The starting design is a 91-residue minibinder that lays its second and third helices across a helical face of its target, a lysozyme inhibitor LprI family protein from Nostocales.

Target sequence, possibly one domain of the protein: MNVCTQLSYQNADQKLNQVYQQLLPKLEKSRRQKLIFAQQAWIKFRDTSCEFEKSRYEQGSIVATVYLTCLEKTTKQRTQQLQEYLKPDP

Starting binder: MSERERRLREIGEDLLEVIEDGARRDPQNRVLFESMAALLREWRDEEEIDPEELREVLRNFAGFSEFERESLSEEAREILEEVERRLRELE

Predicted starting complex, target first:
Amino acid sequence: MNVCTQLSYQNADQKLNQVYQQLLPKLEKSRRQKLIFAQQAWIKFRDTSCEFEKSRYEQGSIVATVYLTCLEKTTKQRTQQLQEYLKPDP
Amino acid sequence: MSERERRLREIGEDLLEVIEDGARRDPQNRVLFESMAALLREWRDEEEIDPEELREVLRNFAGFSEFERESLSEEAREILEEVERRLRELE
């Protein structure tokens, strides 16, 4: 397993959680509930999507690297989506 | 407090215990579990509780825990199954 790839994913995950936690208290209760449920669904999507991506490979260190890179990429994309909600409405 | 409300509050406390167990055992999803627990604590503290809100939290958590079954203890999984059964009986 590549230690640098693992740390990169962990950093992306920490950033996502920071943005998510910033957003939650800004929302009215009903919207906050919807975001929490959307986040749960997104985590399931992330995990199954990255399992799909790694399924191209059978064994070896490449499998772990592909999986972690997929997790990092998907997590950064979700962070950008949540950051859009922190911006004032147009 | 009515018997129905008392039973709903008991179910909610059991679900909260399960979600808190998930937060302790699954660091990757701890923030999600904690935000779900916070929802239940707010629900619990309402003067008039909404059973549909409890059902929504349960539905979302149960779907997630089915995907991530190994993140819960066996005891917590048994409590979750009982929560699901008891809530169905009230509706």
């Amino acid at each position: 397993m590549n230690v640098c790839t693992q740390l990169s994913y962990q950093n992306a995950d920490q950033k996502l959680n920071q943005v998510y936690q910033q957003l939650l208290p800004k929302l009215e209760k009903s919207r906050r509930q919807k975001l929490i449920f959307a986040q749960q669904a997104w985590i399931k999507f992330r995990d199954t999507s990255c399992e799909f991506e790694k399924s191209r490979y059978e064994q070896g260190s490449i499998v772990a690297t592909v999986y972690l890179t997929c997790l990092e990429k998907t997590t950064k994309q979700r962070t950008q989506q949540l950051q859009e909600y922190l911006k004032p409405d147009p | 407090m009515s018997e129905r409300e008392r039973r709903l509050r008991e179910i909610g406390e059991d679900l909260l215990e399960v979600i808190e167990d998930g937060a302790r055992r699954d660091p990757q999803n701890r923030v999600l579990f904690e935000s779900m627990a916070a929802l239940l604590r707010e629900w619990r503290d309402e003067e008039e509780i909404d059973p549909e809100e409890l059902r929504e939290v349960l539905r979302n958590f149960a779907g997630f825990s089915e995907f991530e079954r190994e993140s819960l203890s066996e005891e917590a999984r048994e409590i979750l199954e009982e929560v699901e059964r008891r809530l169905r009986e009230l509706e």

Binder helix 2 sets V31 and S35 against target Y20, L32 against target I43, and L39 against target I36. Helix 3 covers target F37 and Q40, while binder glutamates pair with target K29 and R32.

All structures and binding outcomes here are computed, not measured. Each step changes the parent, the best design so far, and only improvements carry forward.

Do E53I, F67H and E68K make the binder–target association less stable?

Prediction: No, it becomes more stable, and this is the new parent. On helix 3, K68 turns a repulsion with target D47 into a salt bridge, despite target R46 nearby, and H67 adds a hydrogen bond to that aspartate. I53 gives up a salt bridge to target K29. Better pairing with D47 plausibly helps, though no change is isolated.

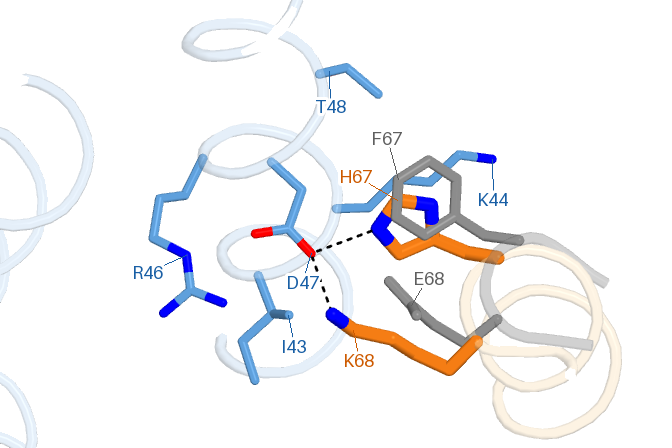
F67H and E68K near target K44, R46 and D47, with old side chains gray, new ones orange and target residues blue. Only one of the repeated predictions is pictured each time, with dashes for its possible hydrogen bonds; only those that persist from model to model count as bonds in the text.

Would N29R with L32E be a gain or a loss for binding?

Prediction: A large loss, and the binder sits differently. Loop position 29 only grazes the target, before and after. L32 had nestled against target Q39, Q40 and I43; glutamate pairs with target R46 but also nears acidic D47. A charge may suit this packing site poorly.

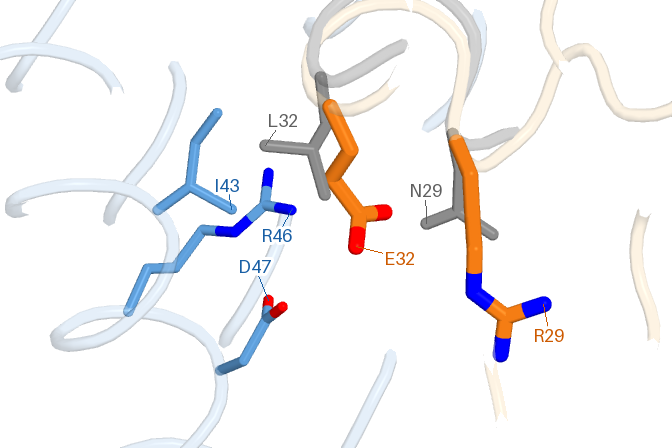
L32E and N29R near target I43, R46 and D47, with the old binder overlaid on the new pose.

If the Q28Y, L39F variant were made, would it lose grip on the target?

Prediction: Yes, its grip would loosen sharply. Binder Q28 had brushed target Y9 and D13, while L39 fitted against target Q33, I36 and F37. The rings may be too bulky, but the variant cannot be placed reliably enough to tell.

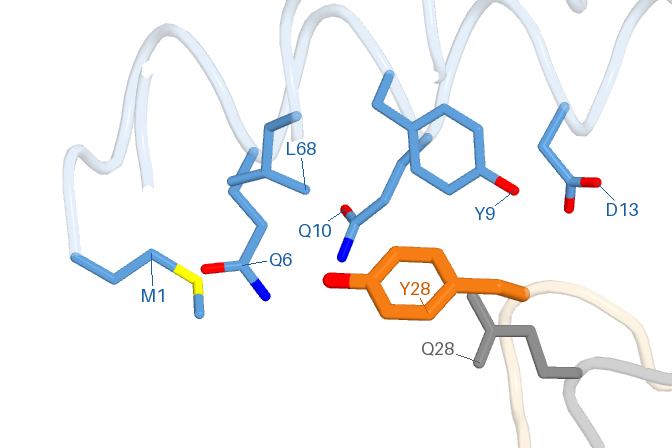
Q28Y beside target Y9, Q10 and D13.

Do L39I, N60K and K68I make the association less stable?

Prediction: Yes, far less stable, with no dependable binding mode. Isoleucine cannot keep K68's salt bridge to target D47. The other changes may upset L39's fit against target I36 and N60's contacts with target F37 and Q40.

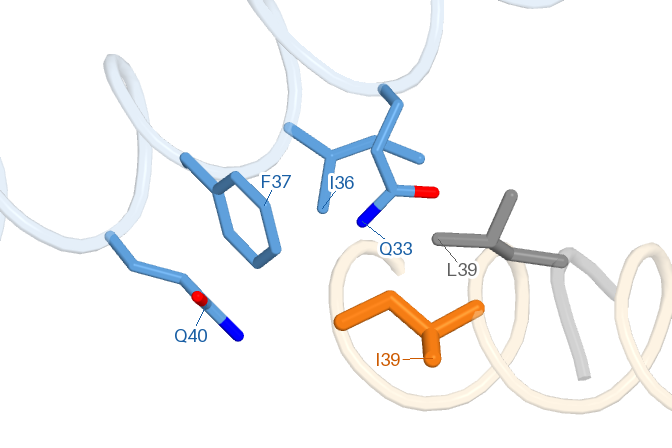
L39I beside target Q33, I36, F37 and Q40.

Would N29Y, V31L and S35I be a gain or a loss for binding?

Prediction: A large loss, leaving the pose uncertain. Binder N29 had only skimmed target I43, but V31 and S35 both rested on target Y20. Larger side chains may crowd that tyrosine, and isoleucine lacks the hydroxyl that lets serine hydrogen-bond to it.

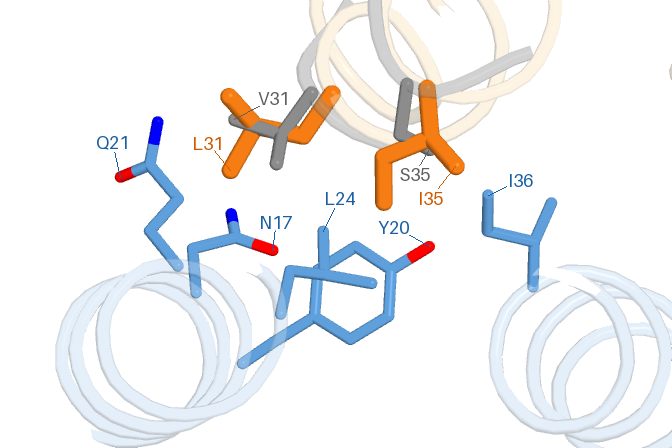
V31L and S35I overlaid on the parent's pose, near target N17, Y20 and I36.

Would a variant with L32M, L39F and F61P lose its grip?

Prediction: Yes, its grip would loosen greatly, and no clear pose emerges. Both replaced leucines had lain along the target helix bearing I36 and I43. Binder F61 only grazed target Q40, but proline could distort helix 3 from within.

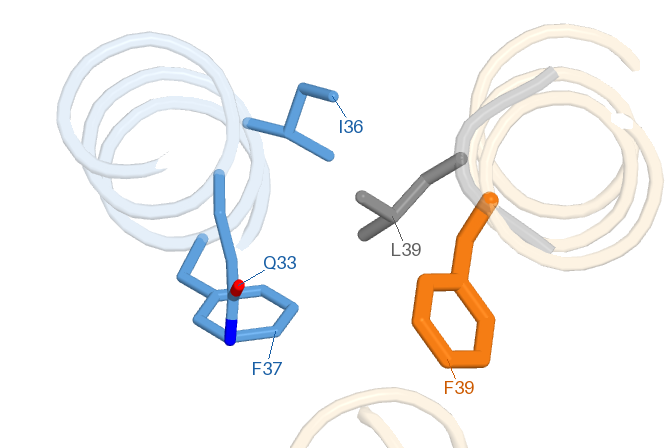
L39F overlaid on the parent's pose, near target Q33, I36 and F37.

Do E46R and E56H make the association less stable?

Prediction: Yes, much less stable. In a binder loop, E46 had formed a salt bridge with target K29, which arginine would probably repel. E56 had hydrogen-bonded to target Q33 and leaned on F37. Where the replacements sit is unresolved.

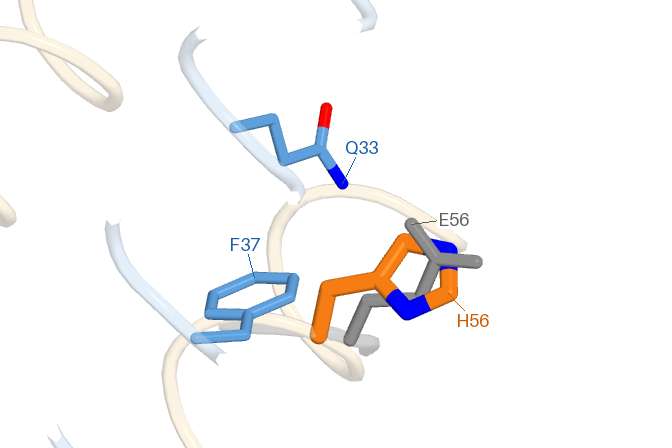
E56H overlaid on the parent's pose, near target Q33 and F37.

Would V31P, N60G and E66D be a gain or a loss for binding?

Prediction: A large loss. P31 keeps target N17 and Q21 but leaves Y20, and position 66 has no lasting contact either way. G60 gives up packing against target F37 and a hydrogen bond to Q40. Binder F64 and H67 also shed contacts, suggesting that flexible glycine unsettles helix 3.

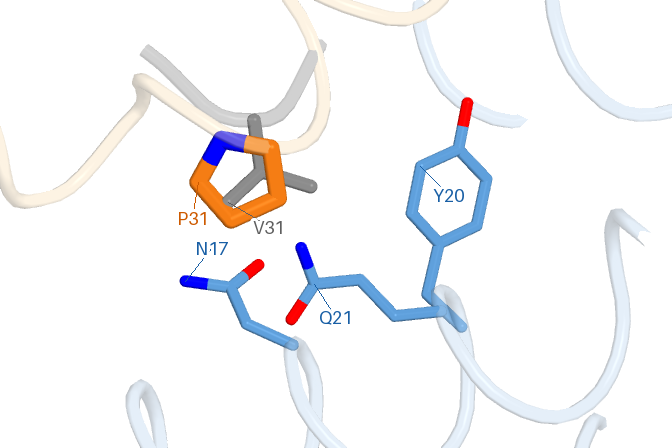
V31P beside target N17, Y20 and Q21.

If the E46Y, F64M variant were made, would it lose grip?

Prediction: Yes, its grip would loosen markedly, with no trustworthy pose. Tyrosine removes the charge that paired with target K29, and methionine replaces a ring that covered target Q40 and I43. Either could be responsible.

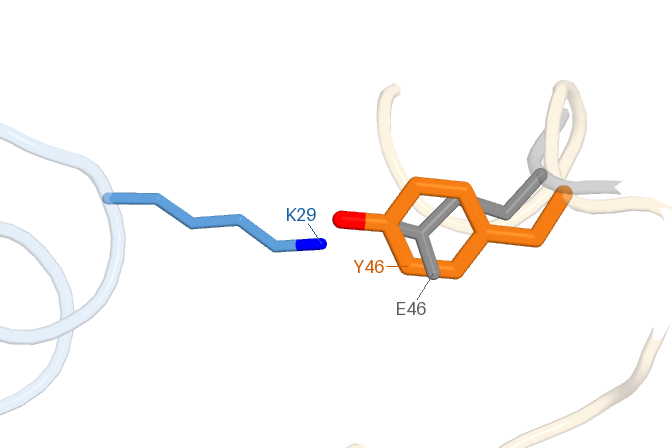
E46Y overlaid on the parent's pose, near target K29.

Do S35R and E56V make the association less stable?

Prediction: Yes, far less stable, and the binder's placement is unclear. Arginine is probably too long for serine's niche by target Y20 and I36, while valine cannot reproduce E56's hydrogen bond to target Q33.

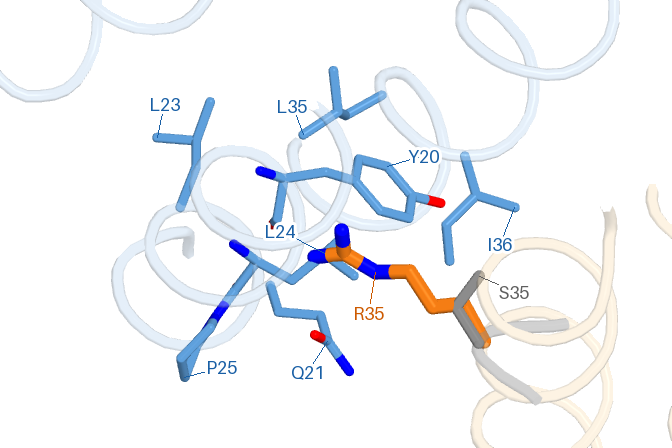
S35R overlaid on the parent's pose, near target Y20, L24 and I36.

Would V31H, F61Q and K68T be a gain or a loss for binding?

Prediction: A large loss. H31 retains target N17 but loses Y20 and Q21, and T68 drops the salt bridge to target D47. Position 61 still just brushes target Q40, while binder F64 loses its packing. Thinner contact on both helices may explain the result.

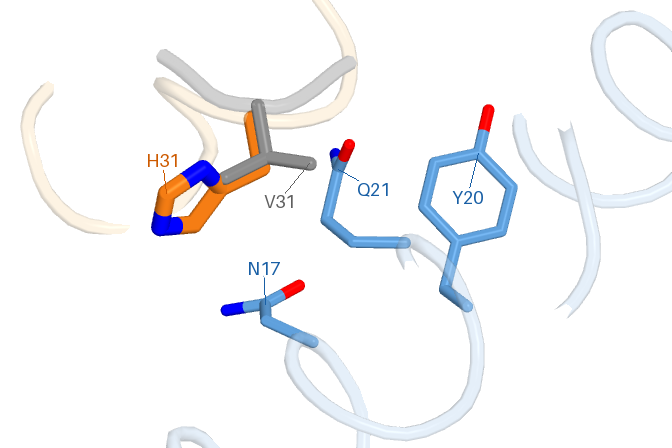
V31H beside target N17, Y20 and Q21.

Would a variant with Q28E and V31P lose its grip?

Prediction: No, its grip would tighten, making it the new parent. Where glutamine made only glancing contact, E28 hydrogen-bonds to target Y9 and forms a salt bridge with target R46. P31 rests on target N17 and Y20, early in helix 2, where proline is generally tolerated. The earlier loss involving V31P may therefore reflect its companion changes.

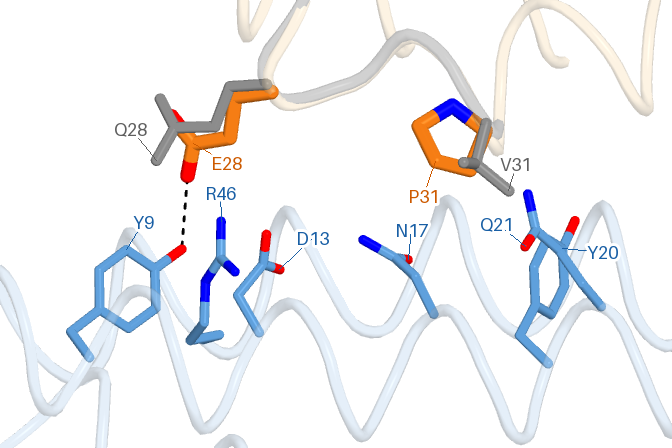
V31P and Q28E near target Y9, N17, Y20 and R46.

Do N29R and W43F make the association less stable?

Prediction: No, it becomes more stable, and both changes are kept. Binder N29 had hardly reached target I43; R29 lies against it, pairs with target D13 and hydrogen-bonds to N17, despite target R46 nearby. Binder F43 gains only faint contact with target K29 and Q33, so arginine seems the likelier contributor. Its earlier failure came alongside L32E and without E28 or P31, so context probably matters.

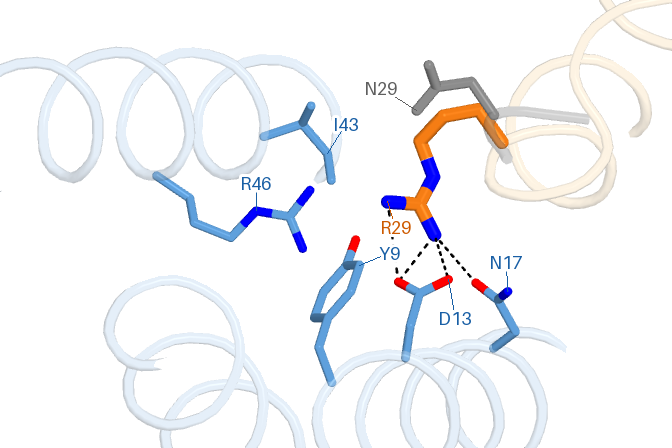
N29R among target D13, N17, I43 and R46.

Would E28Q with F33Y be a gain or a loss for binding?

Prediction: A large loss, with no convincing pose. Binder F33 had no regular target contact, whereas E28 engaged target Y9 and N17. Its charge may help beside binder R29, even with target D13 close, but an effect of F33Y cannot be excluded.

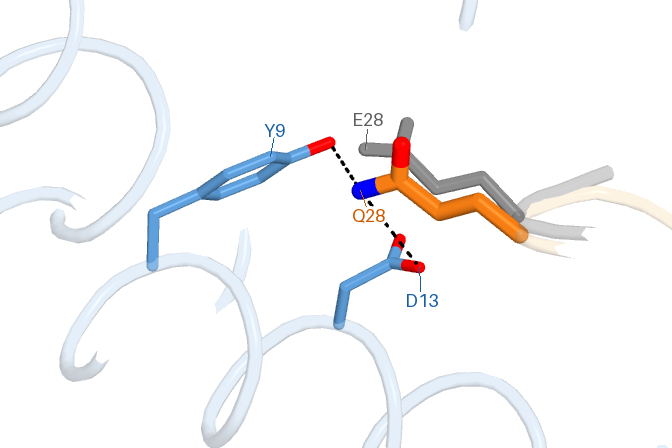
E28Q beside target Y9 and D13.

If the S35I, F61W variant were made, would it lose grip?

Prediction: Yes, its grip would loosen severely, leaving its position in doubt. The serine hydroxyl that bonds to target Y20 disappears again. In this parent, F61 fits against target I36, F37 and Q40, where tryptophan may be too large.

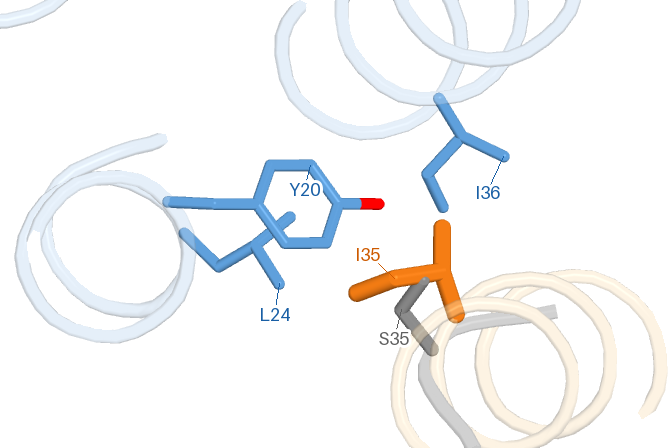
S35I overlaid on the parent's pose, near target Y20, L24 and I36.

Do E28D, R29Y and I53L make the association less stable?

Prediction: Yes, much less stable. The shorter D28 loses target Y9 and N17 yet stays near acidic D13. Y29 keeps target I43 and hydrogen-bonds to R46, but forfeits the D13 salt bridge. Position 53 still only skims target Q33, so the loop changes are the likelier cause.

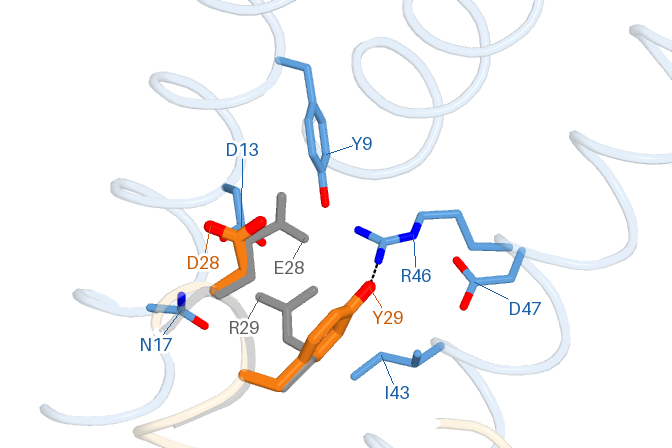
R29Y and E28D near target Y9, D13, I43 and R46.

Would P31S, E42D and H67Y be a gain or a loss for binding?

Prediction: A large loss. P31 had rested on target N17 and Q21, E42 paired with target R32, and H67 hydrogen-bonded to target D47. Altered shape or reach could disturb any of these, and without a reliable pose the cause stays open.

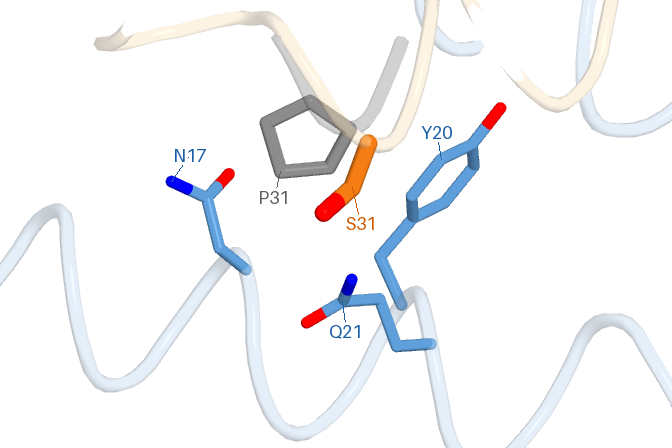
P31S overlaid on the parent's pose, near target N17, Y20 and Q21.

The best design overall carries Q28E, N29R, V31P, W43F, E53I, F67H and E68K, and is predicted to bind far better than the start, with a confidently modelled interface.

Final binder: MSERERRLREIGEDLLEVIEDGARRDPERRPLFESMAALLREFRDEEEIDPEILREVLRNFAGFSEHKRESLSEEAREILEEVERRLRELE

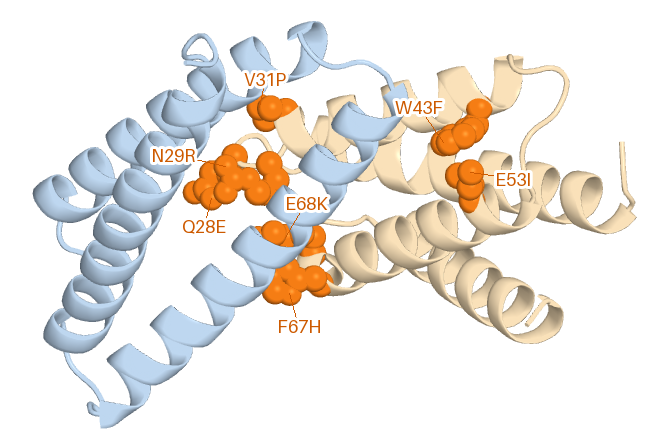
The final complex, with the target pale blue, the binder pale orange and side chains that differ from the start as orange spheres.

So what does this target want? The predictions favor matched polar groups at the edges: binder glutamate 28 and arginine 29 for target Y9, D13 and N17; histidine 67 and lysine 68 for target D47; and glutamates 42 and 46 for target R32 and K29. In between, they favor compact proline 31, a small hydrogen-bonding serine 35 facing target Y20, and leucines 32 and 39 with phenylalanines 61 and 64 along the target's I36 to I43 stretch. Binder E56 and N60 help cover target F37.

Because changes came in groups, these preferences are inferences. They argue against extra bulk at binder positions 31, 35 and 39, a charge at 32, glycine or proline inside helix 3, and giving up the salt bridges at 29, 46 and 68.